The target is a response regulatory domain-containing protein from Alphaproteobacteria, and the sequence shown may be just one domain of it. The binder is a nanobody, numbered sequentially along its chain.

Target sequence: MAPSVSPLRIFYLEDNPLIVFHIEAMIEDLGYVFAGSASSFADLVGRIETIEVDGVLVDIDLADGRTGPAAAKWLRQRGIPSIFVTGQEAIAAEYPETALATIGKPVSESELAEKLELFRLTSSTSKTI

Starting nanobody: QVQLQESGGGLVQAGGSLRLSCATSTHLSDLWLVAWFRQAPGKEREFVAVLSWVDDSTDYANSVKNRFTISRDNAKNTVYLQMNSLKPEDTAVYYCAAELEDRYYNGGRSKTNWGQGTQVTVSS

Structure prediction before any mutation:
């Protein structure tokens, strides 16, 4: 009766290590695979060809500046969906077509669980086309 | 701008228990996360346990699950780490860390607030 679907692999762009450890634990407790993290958009660009991910959680401000929106756009162009995780929802709202959704900080397990399912729906849809 | 003060460290025999305390300078309702990290000599600081104020969830590193418990006492503005069944491998400086709720974000990054640490030594 367990589902046969492979767990989705979730990567996290965030430069605050306490938040990274917390979100990693929540992702794994929810049955997803934590695919890793990076603290900057530049670091993600250098690593993208060596990682396989189904979705990326993206903070708006990173170690190399407010590069989260650019990272989300770059990921979208490569067919990789993203969700913003931010304390500034008004800033995320300036990029309405870039990510699938926004999760406000502080992050709750219930909101994370709800939003991570969007990666599953998007992955299924992409494969049928 | 949160001040964190750890206490309760010391020398203990393997199999023993200690309770660490982290007193905060702010009311706990202003916190998003409070966590314990530890750093053994020559190693990187590693995650131990975290408590979320948003949903009262707790999470633990695999190496300490079922032995350590993180909890809080709102009346004392204090977070605890109860450490049972201690092993020599648990020897480290233990740090309390806190992340505040960020009610407003103006392009800056929130900063994790760290305590000075308390030494735990577990002898065989």
């Amino acid at each position: 009766m367990a589902p046969s679907v492979s767990p989705l692999r979730i990567f996290y762009l965030e430069d605050n290590p306490l938040i990274v450890f917390h979100i990693e634990a929540m992702i794994e407790d929810l049955g997803y695979v934590f695919a890793g993290s990076a603290s900057s958009f530049a670091d993600l660009v250098g690593r993208i060809e060596t990682i396989e991910v189904d979705g990326v959680l993206v903070d708006i401000d990173l170690a190399d500046g407010r590069t989260g929106p650019a990272a989300a756009k770059w990921l979208r162009q490569r067919g990789i969906p993203s969700i913003f995780v931010t304390g500034q929802e008004a800033i995320a709202a300036e990029y309405p077509e870039t990510a699938l959704a926004t999760i406000g900080k502080p992050v709750s397990e219930s909101e994370l669980a709800e939003k991570l399912e969007l990666f599953r729906l998007t992955s299924s849809t992409s494969k049928t086309i | 701008q949160v001040q964190l003060q750890e206490s309760g460290g010391g020398l203990v025999q393997a199999g023993g228990s200690l309770r660490l305390s982290c007193a905060t300078s702010t009311h706990l309702s202003d916190l998003w996360l409070v966590a314990w990290f530890r750093q053994a000599p020559g190693k990187e600081r590693e995650f131990v346990a975290v408590l979320s104020w948003v949903d009262d969830s707790t999470d633990y590193a695999n190496s300490v699950k079922n032995r350590f418990t993180i909890s809080r006492d709102n009346a004392k503005n204090t977070v605890y780490l109860q450490m049972n069944s201690l092993k020599p491998e648990d020897t480290a400086v233990y740090y309390c860390a806190a992340e505040l709720e960020d009610r407003y974000y103006n392009g800056g990054r929130s900063k994790t607030n760290w305590g000075q640490g308390t030494q735990v030594t577990v002898s065989s």

The site combines a helical surface around the target's Leu18, Ile19, Phe21, His22 and Ala25 with neighboring loops that carry Asp15, Asn16, Gln88 and the stretch from Lys105 to Ser108. Every structure and binding outcome here is a computational prediction, not a measurement. Each mutant is made from, and compared with, the current lead, which at first is the starting nanobody.

## Trp32Ala and Tyr104Asn

The binder's Trp32, in CDR1, rests against the target's Ile19, Lys105, Pro106 and Val107, while its Tyr104, in CDR3, grazes the target's Gln88. What happens when they become alanine and asparagine?

Predicted affinity is far lower, and the model cannot place the mutant reliably. Losing the broad indole ring is a plausible cause, but the paired swaps cannot be separated.

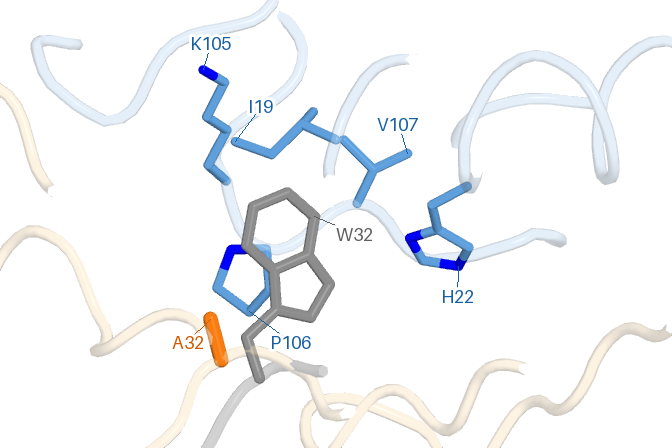
Trp32Ala beside the target's Ile19, Lys105, Pro106 and Val107, with the old side chain gray, the new one orange and target residues blue. Only one of the repeated predictions is pictured each time, with dashes for its possible hydrogen bonds; the discussion ignores those that don't recur across predictions.

## Asn106Asp

The binder's Asn106, in CDR3, only brushes the target's Gln88. How does a negatively charged side chain of similar shape fare?

The mutant is expected to be a stronger binder and becomes the current lead. Asp106 keeps no consistent contact with the target, so contacts do not explain the gain.

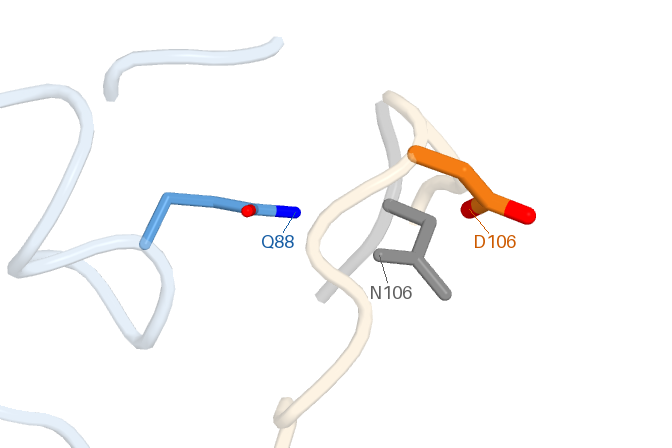
Asn106Asp near the target's Gln88.

## Trp32Leu

In the current lead, the binder's Trp32 touches the target's Ile19, His22, Lys105, Pro106 and Val107. What does leucine do in its place?

It gives a much weaker predicted binder, with no dependable docking. Leucine is hydrophobic too, but it probably lacks the reach and flat face needed to bridge the target's helix and loop.

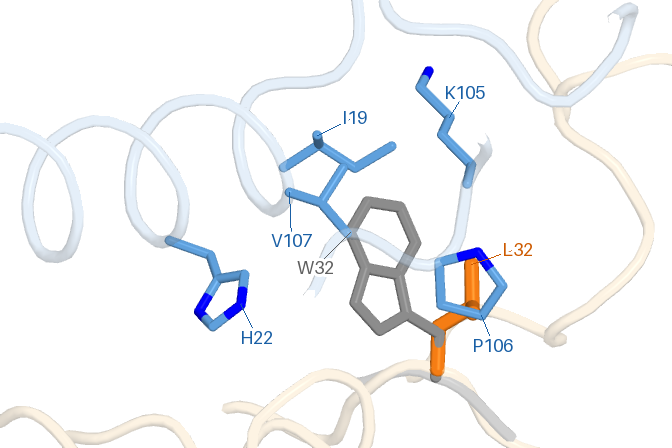
Trp32Leu laid onto the current lead's pose, with the target's Ile19, His22, Lys105, Pro106 and Val107.

## Ala35Ile

The binder's Ala35, in CDR1, sits against the target's Leu18. What follows from giving it isoleucine's larger hydrophobic side chain?

Predicted affinity drops sharply, and the binding position becomes uncertain. The space probably suits a methyl group, so a branched side chain may crowd Leu18 or the nanobody's own residues.

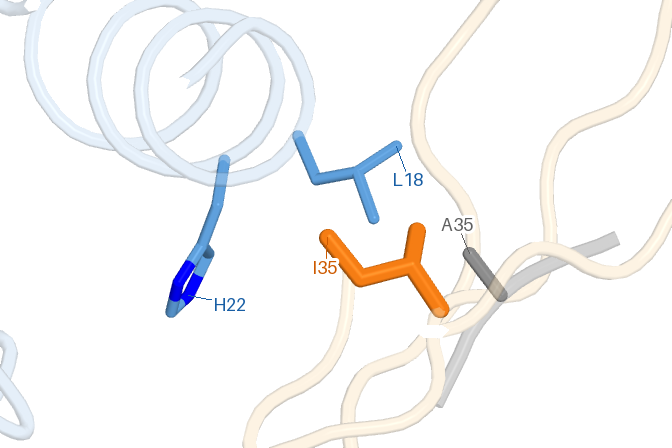
Ala35Ile with the target's Leu18 and His22.

## Asp106Leu

The binder's Asp106 has no lasting contact with the target. How does leucine, nonpolar and of similar size, compare?

This mutant is expected to be a weaker binder, so Asp106 stays. Leu106 lightly touches the target's Gln88, which does not account for the loss. Aspartate has now outdone both asparagine and leucine, perhaps through its charge or an effect on loop shape.

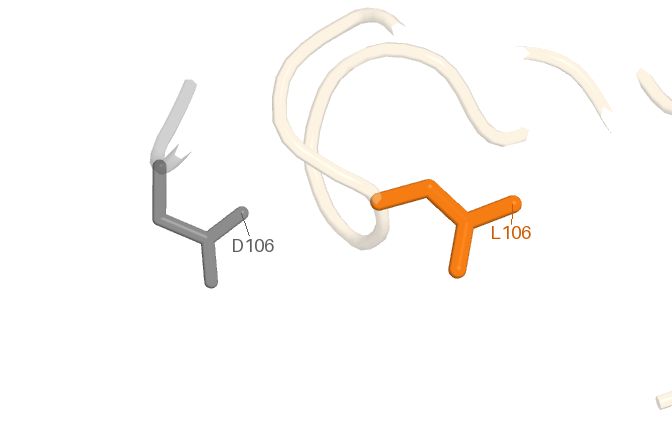
Asp106Leu, with the current lead laid onto the mutant's pose and no target residue close enough to draw.

## Asp55Gly and Lys111Tyr

The binder's Asp55, in CDR2, skims the target's Ser108 and Glu109, and its Lys111, in CDR3, skims the target's Asn16. What is the effect of glycine and tyrosine at these positions?

A far weaker binder is predicted, and no trustworthy complex emerges. Such light contacts do little to explain so large a loss. Glycine might loosen CDR2, or tyrosine might disturb CDR3, but neither swap is tested alone.

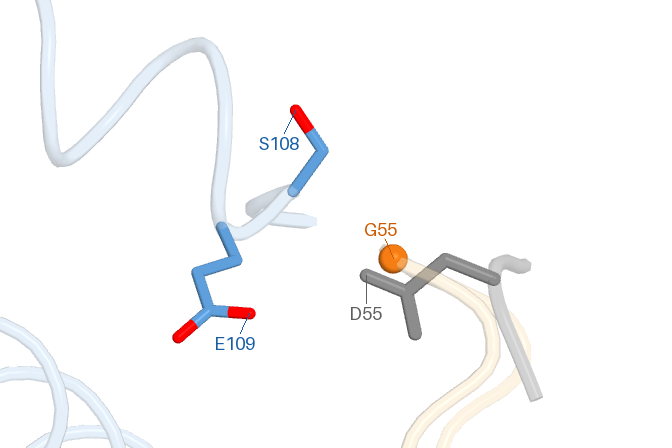
Asp55Gly laid onto the current lead's pose, near the target's Ser108 and Glu109.

## Asp59Asn

The binder's Asp59, in CDR2, lies against the target's Ala25, and in the starting model it is also near the target's negatively charged Asp29. What does removing its charge do?

Predicted affinity is about the same, and the current lead is kept. Asn59 still meets Ala25, which suggests that charge repulsion is not a major limit here.

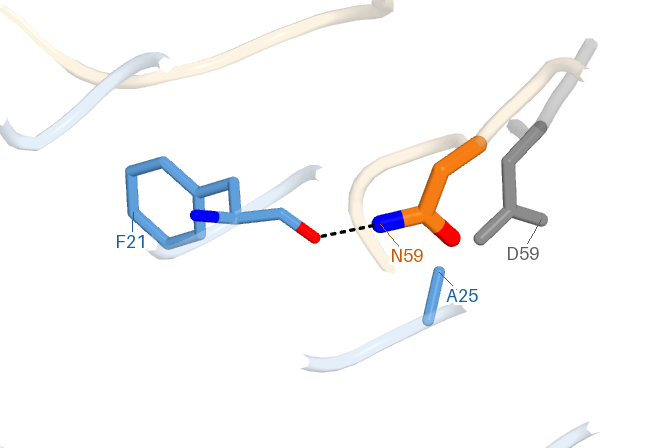
Asp59Asn with the target's Phe21 and Ala25.

## Tyr104Gln

The binder's Tyr104 makes only glancing contact with the target's Gln88. What happens when glutamine replaces the ring?

The mutant is expected to bind about as well and is not carried forward. Gln104 has no persistent target contact, so the ring seems dispensable. That also points to Trp32Ala as the likelier cause of the first mutant's loss.

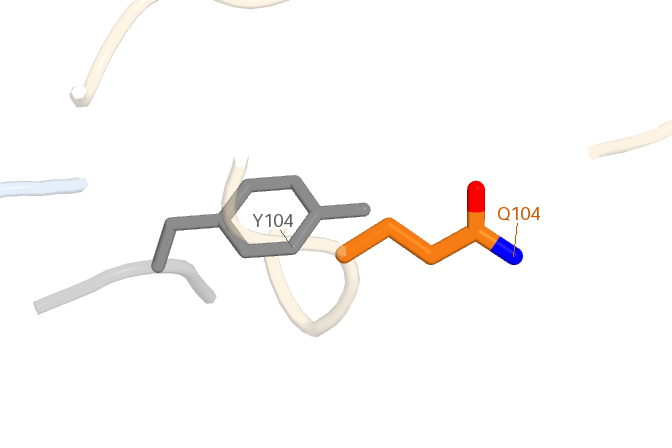
Tyr104Gln, with the current lead laid onto the mutant's pose and no target residue within drawing range.

## Tyr105Gly

Next along CDR3, the binder's Tyr105 also grazes the target's Gln88. How does the design respond to losing this side chain entirely?

Predicted affinity hardly moves, and the current lead stands. Gly105 brushes the target's Gly87 and Gln88. This part of CDR3 appears to sit at the rim of the interface, where an aromatic ring adds little.

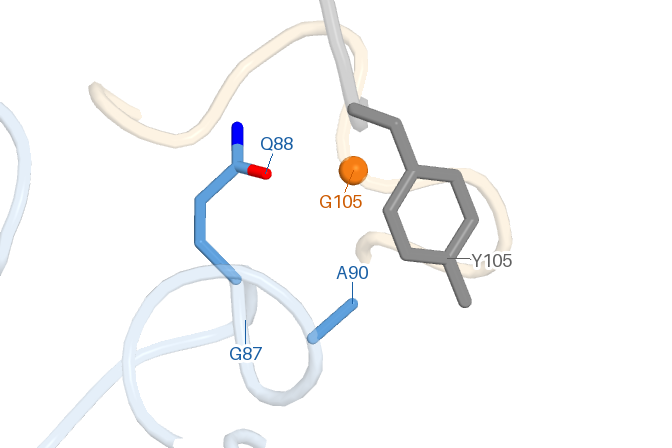
Tyr105Gly near the target's Gly87, Gln88 and Ala90.

## Val54Thr

The binder's Val54, in CDR2, leans on the target's Pro106. Threonine has nearly the same shape, with a hydroxyl in place of one methyl. What does that swap do?

The result is a weaker predicted binder. Thr54 still meets Pro106, but the binder's framework Phe37 loses contact with the target's Phe21. A hydroxyl is probably a poorer partner for proline's nonpolar ring, and the nanobody may shift a little as a result.

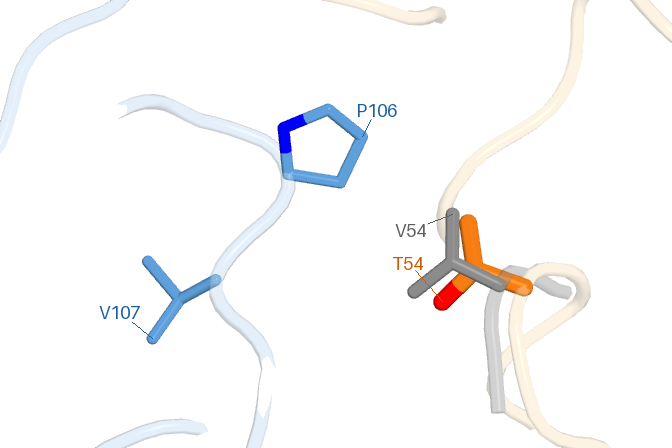
Val54Thr beside the target's Pro106 and Val107.

## Leu33Tyr

The binder's Leu33, in CDR1, nestles against the target's Leu18, Ile19 and His22. How does tyrosine fare on this helical surface?

Predicted affinity is much lower, and the model finds no convincing placement. Leucine seems to fit closely here, leaving too little room for a long, rigid ring with a polar tip.

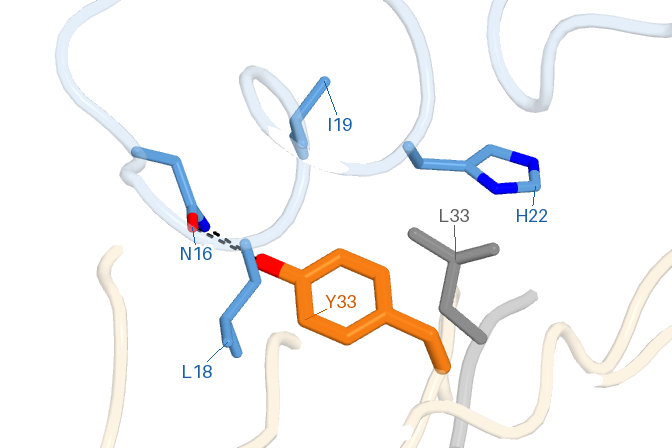
Leu33Tyr with the target's Asn16, Leu18, Ile19 and His22.

## Asp55Gln

The binder's Asp55 lightly touches the target's Ser108 and Glu109, the latter sharing its negative charge. What comes of swapping in the longer, neutral glutamine?

The mutant is expected to be a weaker binder. Gln55 keeps both light contacts, but the binder's Leu33 parts from the target's Ile19, and its Asp59 from the target's Ala25. The short aspartate may help seat CDR2, outweighing any repulsion.

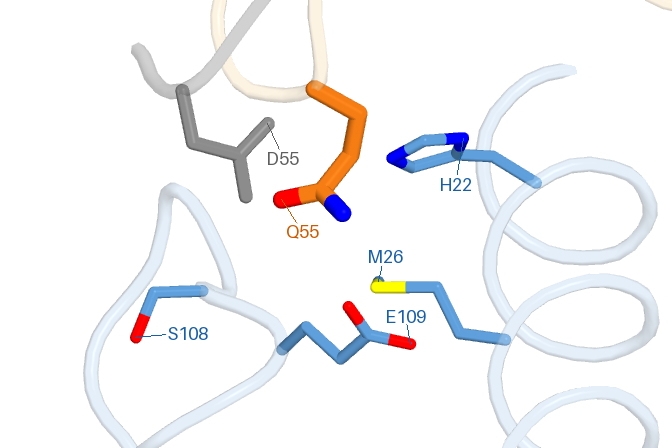
Asp55Gln with the target's His22, Met26, Ser108 and Glu109.

## Val54Asp

What happens when the binder's Val54, which lies against the target's Pro106, becomes aspartate?

Predicted affinity falls steeply, and the mutant has no reliable docking. A carboxylate pressed against proline would give up water without gaining a partner. Together with threonine's milder loss, this suggests that greater polarity costs more here.

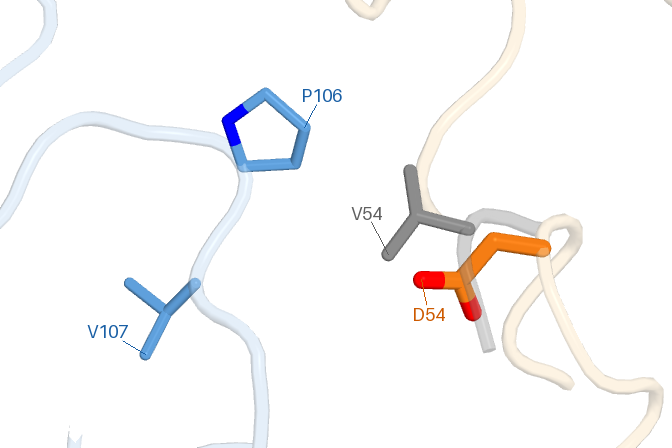
Val54Asp beside the target's Pro106 and Val107.

## Glu99Tyr and Glu101Tyr

In CDR3, the binder's Glu99 hydrogen-bonds to the target's Asn16 and touches Ile19, while its Glu101 lies along the target's Pro106. How do tyrosines at both positions compare?

A weaker binder is expected, and its placement is uncertain. The rings may crowd the site or disrupt the bond to Asn16, though neither swap can be singled out.

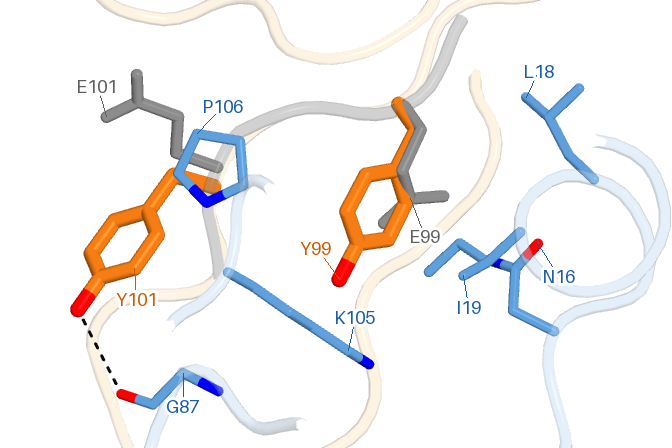
Glu99Tyr and Glu101Tyr with the target's Asn16, Leu18, Ile19, Lys105 and Pro106.

## Asp59Phe and Tyr104Glu

The binder's Asp59 touches the target's Ala25, and its Tyr104 brushes the target's Gln88. What happens when they become phenylalanine and glutamate?

Predicted affinity is far higher, and this mutant becomes the current lead. Phe59 spreads across the target's His22, Ala25, Met26 and Asp29, while Glu104 makes no regular contact. The binder's Val50 now reaches the target's His22, and its Asp55 settles against the target's Ser108. The ring may cover helix surface that aspartate and asparagine are too small to reach. Neither swap is tested alone, however, so the gain belongs to the pair.

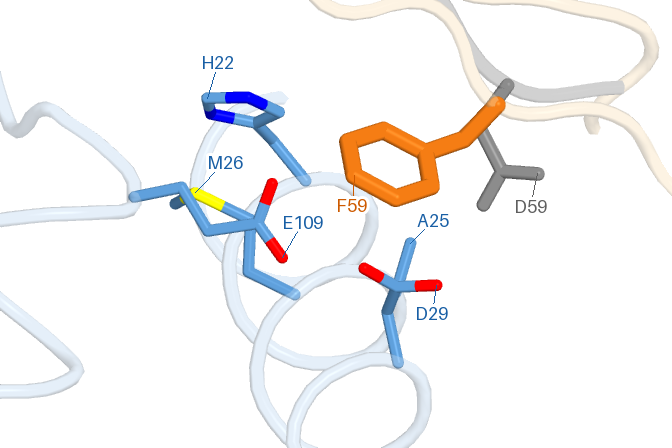
Asp59Phe with the target's His22, Ala25, Met26, Asp29 and Glu109.

## Trp32Gly and Glu99Val

The binder's Trp32 spans the target's Ile19, Lys105, Pro106 and Val107. Its Glu99 hydrogen-bonds to the target's Asn16 and touches Leu18 and Ile19. What do glycine and valine do in their places?

The mutant is expected to be a weaker binder, so the current lead remains. Gly32 has no stable contact, and Val99 keeps Leu18 and Ile19 but loses the hydrogen bond. New contacts form between the binder's Ala35, Phe59 and Ser110 backbone and the target's Leu18, Glu109 and Asn16, respectively, but apparently do not compensate. Either swap could contribute to the loss. Unlike earlier Trp32 mutants, this one keeps a defined position, possibly helped by the pair of swaps it inherits.

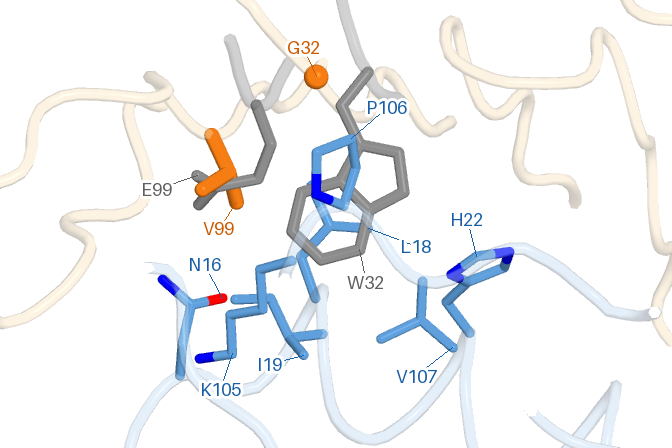
Trp32Gly and Glu99Val with the target's Asn16, Leu18, Ile19, Lys105, Pro106 and Val107.

## The overall best design

The best design carries Asp59Phe, Tyr104Glu and Asn106Asp. Its predicted affinity is far higher than the starting nanobody's, and its interface is modelled with confidence.

Final nanobody: QVQLQESGGGLVQAGGSLRLSCATSTHLSDLWLVAWFRQAPGKEREFVAVLSWVDDSTFYANSVKNRFTISRDNAKNTVYLQMNSLKPEDTAVYYCAAELEDREYDGGRSKTNWGQGTQVTVSS

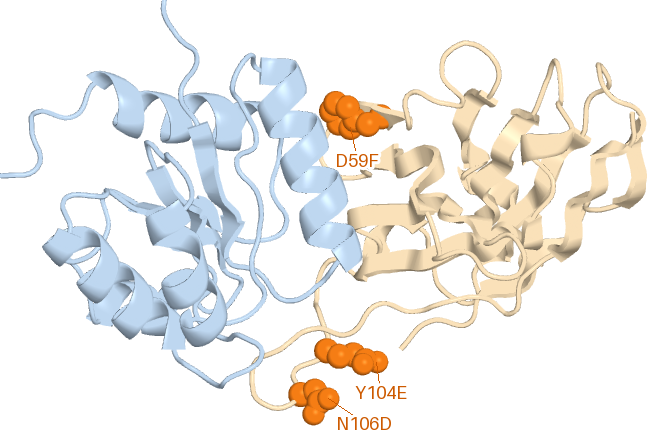
The whole final complex, with the target pale blue, the binder pale orange and side chains that differ from the start shown as orange spheres.

## What this target wants

The predictions favor a closely fitted, largely nonpolar center. That means a broad aromatic at binder position 32 to bridge the target's Ile19 and Pro106 loop, leucine at 33 and a small residue at 35 beside the target's Leu18, and valine at 54 against the target's Pro106. The binder's Phe59, favored together with Glu104, covers the target's helix from His22 to Asp29. Its framework Phe37 and Phe47 meet the target's Phe21, though neither is varied.

Polar contacts surround this center in the final model. The binder's Glu99, Ser110 and Thr112 hydrogen-bond to the target's Asn16, its Arg109 forms a salt bridge with the target's Asp15, and its Asp55 bonds to the backbone of the target's Glu109. The predictions favor aspartate at binder positions 55 and 106, although contacts do not explain the latter, while 104 and 105 can each do without a ring.

They weigh against shrinking the binder's Trp32, adding bulk at 33 or 35, making 54 polar, and placing tyrosines at 99 and 101 together.